Interviewer: The target is the ATP-dependent Clp protease proteolytic subunit: MSYNYTAQGQYPTEAGLIPMVVENNGNGERSWDIYSRLLKERIVFLNGPVRDEMASVIVAQLLFLESESAEQPVSMYINSPGGSVTAGLSIYNTMEYISCPVNTIVLGQACSMGSFLAQAGTPGHRYVSSESRTMIHRASGGFGGFGGTTQQVELGIEDAVRHAAELSKINKRLTELYVHHNTAGKTFDEFIEIMKFDTFLSAQEAVEFGLADKVFRTKADLK

The starting minibinder is: DDDDDDDEELKLKELFEQHPDVIKKYAKKYFDDDDDDDDLEALKEIFKSPLNNDNDDDDDIVF

Here is the predicted structure of the unmutated complex.
Amino acid sequence: MSYNYTAQGQYPTEAGLIPMVVENNGNGERSWDIYSRLLKERIVFLNGPVRDEMASVIVAQLLFLESESAEQPVSMYINSPGGSVTAGLSIYNTMEYISCPVNTIVLGQACSMGSFLAQAGTPGHRYVSSESRTMIHRASGGFGGFGGTTQQVELGIEDAVRHAAELSKINKRLTELYVHHNTAGKTFDEFIEIMKFDTFLSAQEAVEFGLADKVFRTKADLK
Amino acid sequence: DDDDDDDEELKLKELFEQHPDVIKKYAKKYFDDDDDDDDLEALKEIFKSPLNNDNDDDDDIVF
């Protein structure tokens, strides 16, 4: 579910059109935008950078699909470079909260928060396309600098240290969750070490590292 | 002179180097003591990147 309208002309859609499809269901026609039609099939898209607006839509879709059926799986298709930790955690927490199994299917890339969400899928149902790429690394950023006033240098240092402590806590917690979901027996320290730099994995390497369960090329492979 | 008491912005890298005792004091206050390598990397990240990244208003922690 991508946002089609941008106030600043940043990711415009072509001519502002959302593709429509028509479905004939016996005694009537029904028109859908393509994404609403795919949602009827319990398909959710995590496309592009993880941001609050995208995350709120995905959260709503997951909750809606659970209200329609608590037992049928949801399929989350992923092509994402990552993004906001808190936005991504809202999706993750919702994936854990609902009773539906969540299949994760990486189509293009799963980087950073994208890889975190991909590996959080229901055990046995975390799929990566044969040509997809997975990347893991440390979370970064989160401090806008001490630029407002220089009158109290020690308070500025304390605030910077407080933010560093928060960043450290977030990285430790994300690492613990990677360990929790890992199927190759990777340890906390192994994740800390490999996440010091951007670590890029092929689809097969992602499975071998325990970040996914199966490589697929065709839809028949997902059965 | 424009490096020093100028104004409203201090370079965090310089503060990290100039105030090790203050940083250590507050690191003891705010970090758990059980993971020194990660704690140090988080300190380095924050203090190396002074970053007024005005290019990017999504300046939450990214991952």

Designer: All structures and outcomes here are computed predictions, untested by experiment.

Interviewer: Take H to Y at position 19, V to Y at 62 and F to M at 63. Binder H19 touches target V153 and I157, V62 touches target G83 and S140, and F63 sits among target M113, F116 and H137. Affinity-enhancing, reducing or neutral?

Designer: Predicted affinity-enhancing, so this becomes the reference, the design we build on. Y19 keeps its contacts, Y62 adds target S84, and M63 keeps its backbone hydrogen bonds but loses target V85 and H137. No single edit can take the credit.

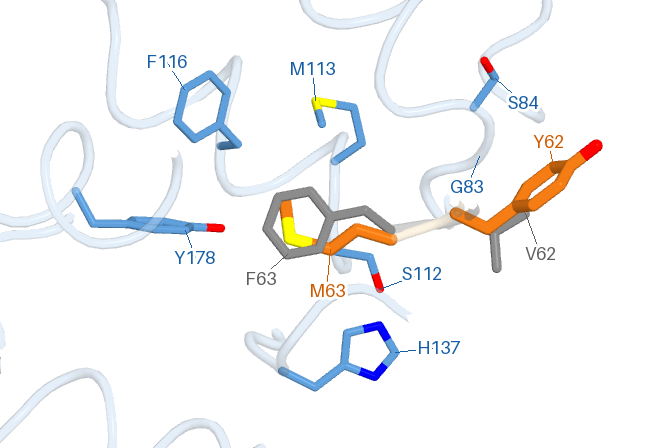
F to M at 63 and V to Y at 62, old side chains gray and new orange, with target S84 and M113 in blue. The close-ups each come from a single predicted structure, whose polar contacts are dashed; the text counts only contacts that most of the models share.

Interviewer: Next, Y to W at position 30, N to A at 52 and D to S at 59. Y30 hydrogen-bonds to target E158; the others make little contact. Tighter or looser grip?

Designer: Neither, as modelled, so the reference stays. W30 preserves the hydrogen bond, and the other two remain peripheral.

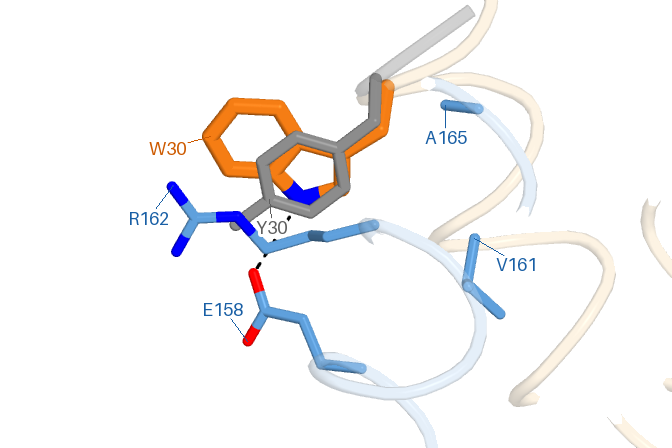
Y to W at 30, beside target E158 and R162.

Interviewer: Is D to G at position 60, which skims target S140 through G142, likely to make the binder stickier?

Designer: No change is predicted. Glycine skims the same residues, suggesting the aspartate side chain contributes little.

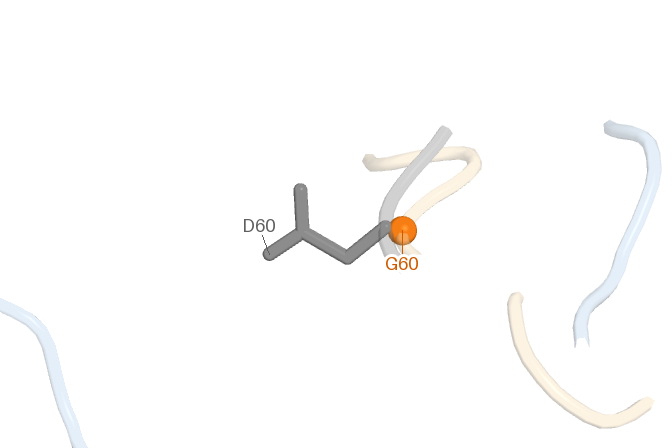
D to G at 60, with no target residue close enough to draw.

Interviewer: Categorise A to D at position 27, in the binder's second helix, grazing target V161.

Designer: Strongly affinity-reducing in the prediction, with no reliable bound structure. A charge beside that nonpolar valine is probably costly to bury.

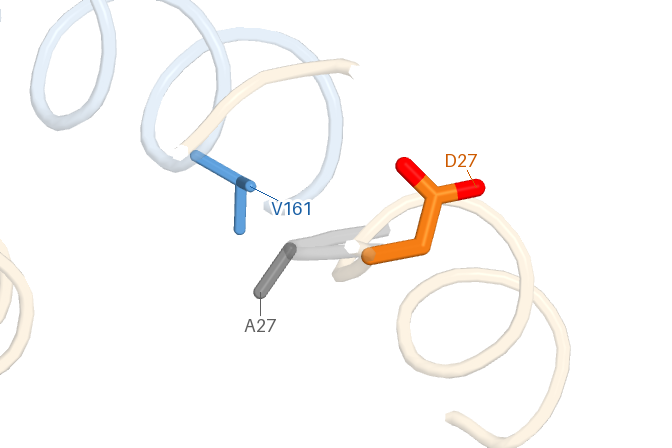
A to D at 27, beside target V161.

Interviewer: Would I to F at position 61, on the binder's strand against target V85, L167 and I170, tighten or loosen the grip?

Designer: Neither is expected. The ring also reaches target G141 and E166, but isoleucine apparently covers this patch well enough.

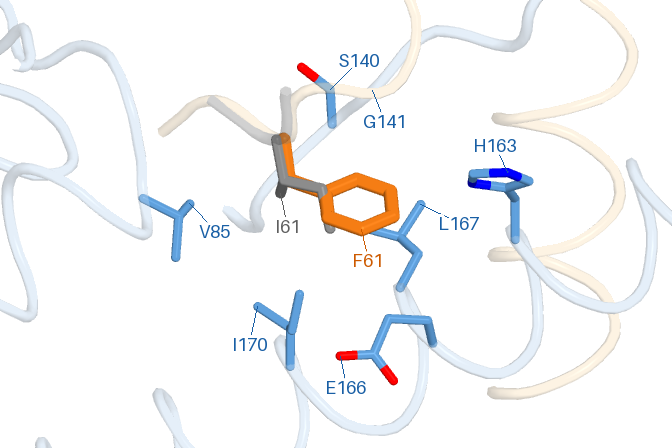
I to F at 61, among target V85, L167 and I170.

Interviewer: Does P to A at position 50, in the third helix and brushing target F143 and G145, make it stickier?

Designer: Yes, predicted stickier, and it becomes the reference. A50 nestles against target F143 and F146, and binder S49 gains target G142, although binder K25 and Y26 lose target E154. Removing proline may let the helix settle closer.

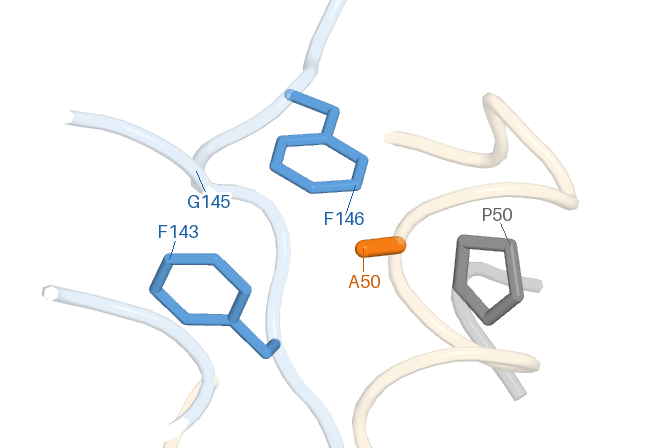
P to A at 50, near target F143 and F146.

Interviewer: Categorise Y to D at position 30, A to Q at 50 and Y to F at 62. Their target partners include E158, F143 and S84, respectively.

Designer: Predicted affinity falls sharply, and no trustworthy complex emerges. Aspartate may repel target E158, or glutamine may crowd target F143; the causes aren't separable.

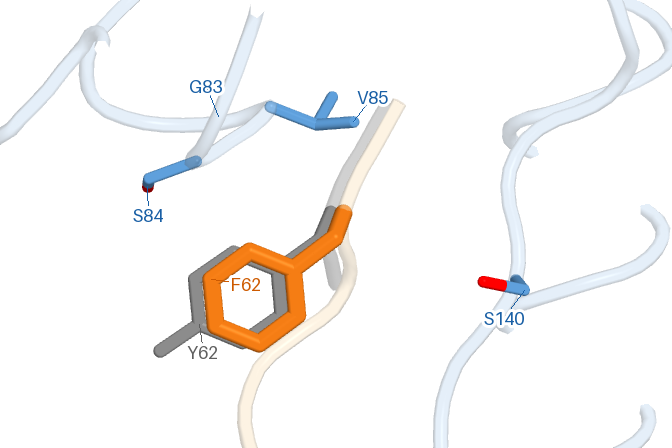
Y to F at 62, near target G83, S84 and S140.

Interviewer: Binder loop residue F31 lies against target V161, A164, A165 and S168. Would F to W at position 31 tighten or loosen the grip?

Designer: Loosen it greatly, by prediction, leaving the binder's placement uncertain. The larger ring probably doesn't fit against this target helix.

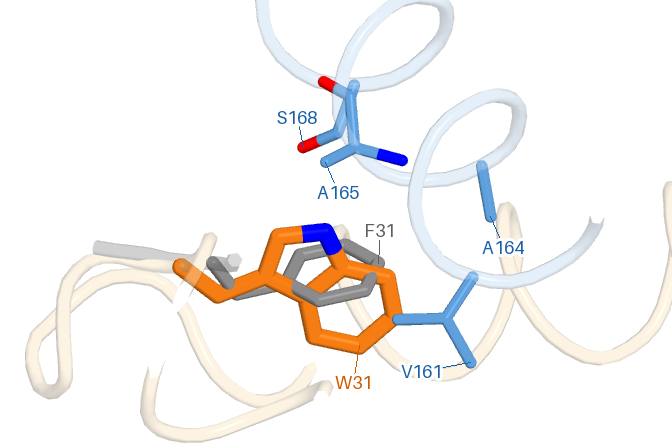
F to W at 31, facing target V161, A164 and S168.

Interviewer: Now D to G at position 54, D to V at 58, D to R at 59 and I to F at 61. The aspartates at most brush the target, around G142; I61 contacts target V85 and I170. Stickier?

Designer: Yes, predicted stickier, and all four enter the reference. G54 and V58 form backbone hydrogen bonds with target G145 and G144, respectively, R59 forms a salt bridge with target D159, and F61 adds target H163. Since F61 alone was neutral earlier, longer backbone pairing along this glycine-rich stretch plausibly helps.

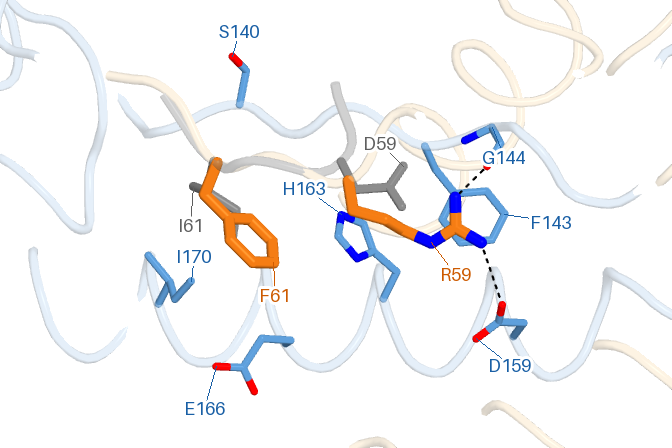
I to F at 61 and D to R at 59, with target F143, D159 and H163.

Interviewer: Categorise I to T at position 23, in the second helix, just reaching target I157.

Designer: Strongly affinity-reducing, as computed. Threonine still grazes target I157, plus V161, so the contacts don't explain it. Isoleucine may support the binder's own fold.

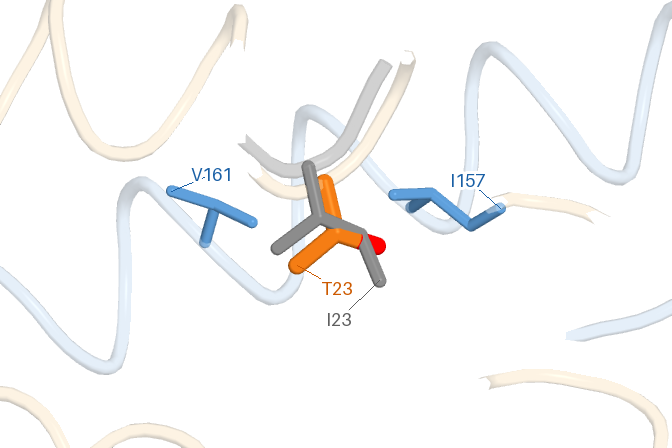
I to T at 23, near target I157 and V161.

Interviewer: Would Y to L at position 26, resting on target E158 and V161, tighten or loosen the grip?

Designer: The modelled grip is far looser. Leucine keeps both partners, but binder V22, F31 and R59 lose links to target I157, V161 and D159, respectively. The surrounding fit may shift.

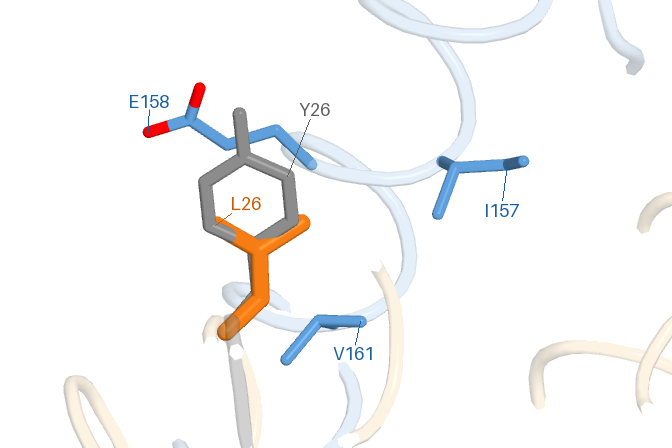
Y to L at 26, beside target E158 and V161.

Interviewer: Is M to I at position 63, in the target pocket around M113, F116 and L174, likely to be stickier?

Designer: No, predicted unchanged. Isoleucine trades target F116 and L174 for V85. Its backbone still bonds to target G83 and M113, which may matter more than side-chain shape.

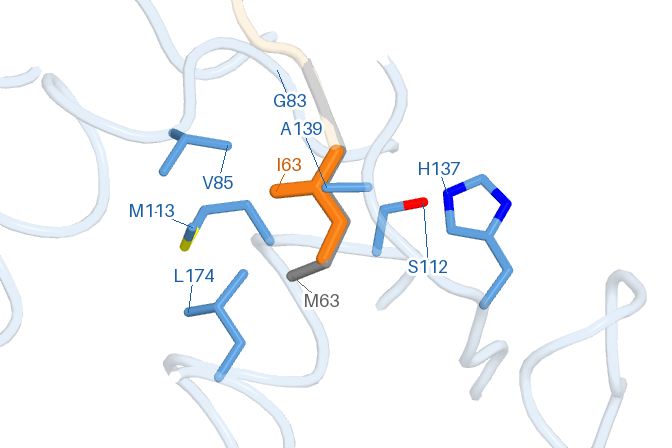
M to I at 63, among target V85, M113 and L174.

Interviewer: Categorise D to N at position 56, a loop residue hydrogen-bonded to target G145.

Designer: Affinity-neutral in the prediction. The bond survives, presumably because it joins two backbones.

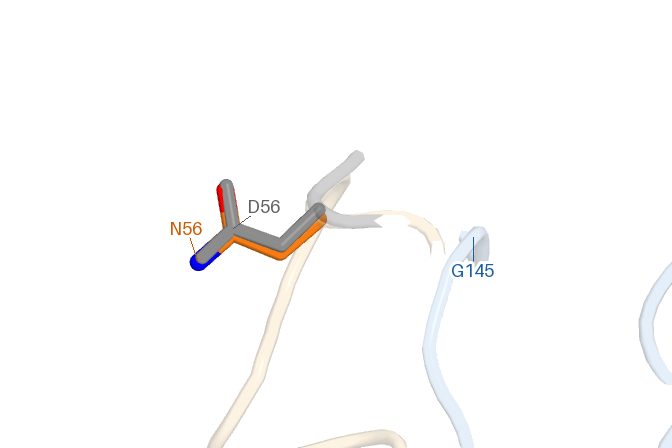
D to N at 56, beside target G145.

Interviewer: Consider F to R at position 31, F to I at 47 and M to L at 63. Both phenylalanines contact the target helix around V161, and M63 occupies the pocket by target M113. Tighter or looser?

Designer: Much looser is the prediction, without a dependable binding arrangement. Losing two rings and adding charge on a nonpolar face is the likely trouble, though no edit is isolated.

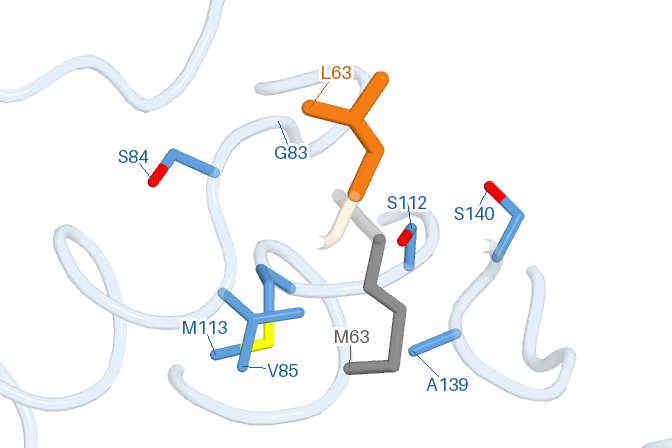
M to L at 63, near target S112, M113 and A139.

Interviewer: Does L to F at position 43, in the third helix against target V161 and A164, make it stickier?

Designer: No, predicted less sticky. F43 loses target A164, and binder F31 loses target S168. The extra bulk may disturb their shared packing.

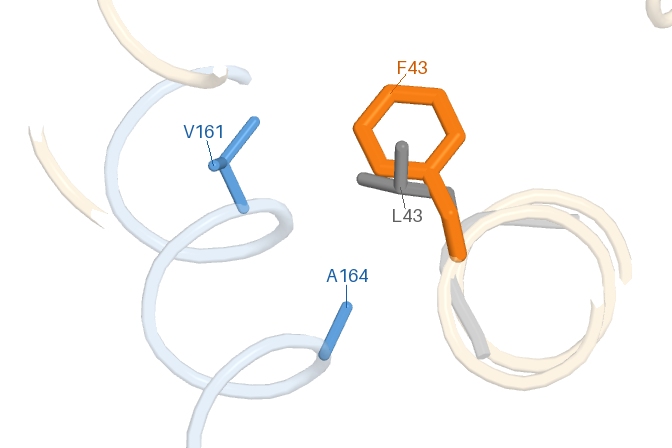
L to F at 43, facing target V161 and A164.

Interviewer: Categorise Y to T at position 26, Y to E at 30, N to Q at 55 and D to E at 60. The tyrosines contact target E158 and V161, N55 grazes target G145, and D60 bonds to target G142.

Designer: Predicted affinity-neutral. T26 keeps its partners, E30 forms a salt bridge with target R162, Q55 stays peripheral and E60 retains backbone pairing. So Y26 is replaceable here, despite the leucine result; perhaps the new bridge compensates.

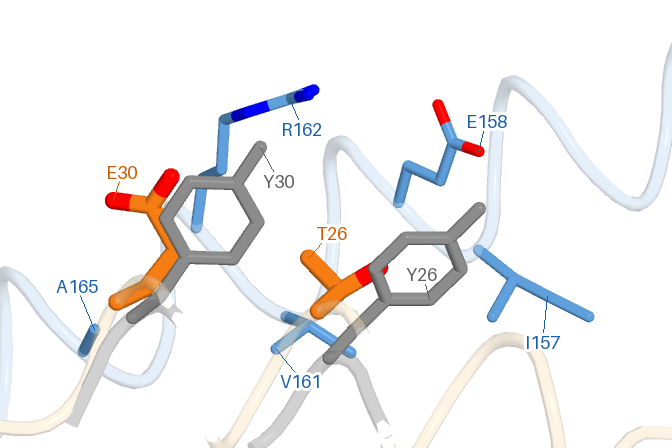
Y to E at 30 and Y to T at 26, with target E158, V161 and R162.

Interviewer: Take Y to E at position 26, A to N at 42 and E to F at 45. Y26 touches target E158, A42 target A164 and S168, and E45 target S140 and G141. Tighter or looser?

Designer: Looser, as modelled. N42 hydrogen-bonds to target S168, while F45 loses the bond to target G141. E26 pairs with target R162 but sits near target E158, which binder Y30 releases. Repulsion between the glutamates may contribute.

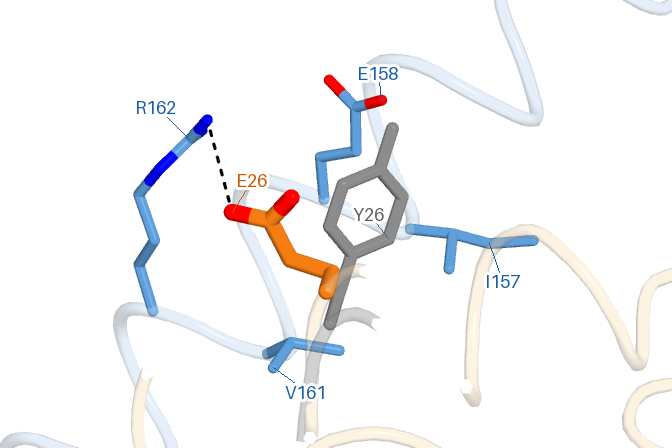
Y to E at 26, near target E158 and R162.

Interviewer: Is A to Y at position 42, against target A164 and S168, likely to be stickier?

Designer: Yes, predicted stickier, making it the reference. Tyrosine keeps both contacts, reaches target R138 and L167, and hydrogen-bonds to target N171. Binder E45 gains a salt bridge with target R138. That reach apparently outweighs losses, including binder D39's bonds to target S168 and K172.

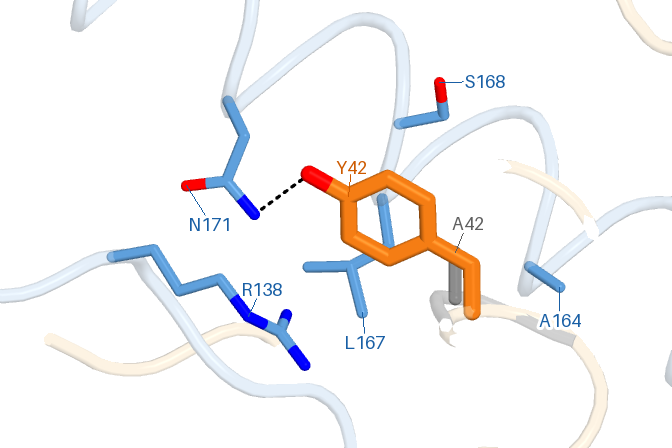
A to Y at 42, among target R138, L167 and N171.

Interviewer: Which design is best overall?

Designer: That one, carrying Y19, Y42, A50, G54, V58, R59, F61, Y62 and M63. It is predicted to bind far better than the start, with a confidently modelled interface: DDDDDDDEELKLKELFEQYPDVIKKYAKKYFDDDDDDDDLEYLKEIFKSALNNGNDDVRDFYM

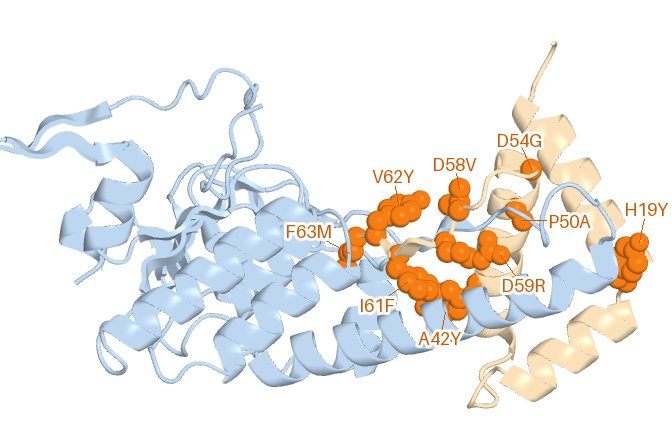
The final complex, target pale blue and binder pale orange, with side chains that differ from the start as orange spheres.

Interviewer: What does this target want from a binder?

Designer: The predictions favor nonpolar cover for the target helix from I157 to S168, supplied by binder F31, L43, I46 and F47, with tyrosines at 26 and 30 alongside. The clearest individual gains are tyrosine at 42, which both packs and hydrogen-bonds, and small alanine at 50 against target F143 and F146.

They also favor backbone pairing between the binder's tail and target S140 through G145, with hydrophobic side chains at binder 61 and 63, where shape is more flexible. They argue against charge at binder 27, threonine at 23, leucine at 26, larger side chains at 31 or 43 and, more tentatively, acids close to target E158.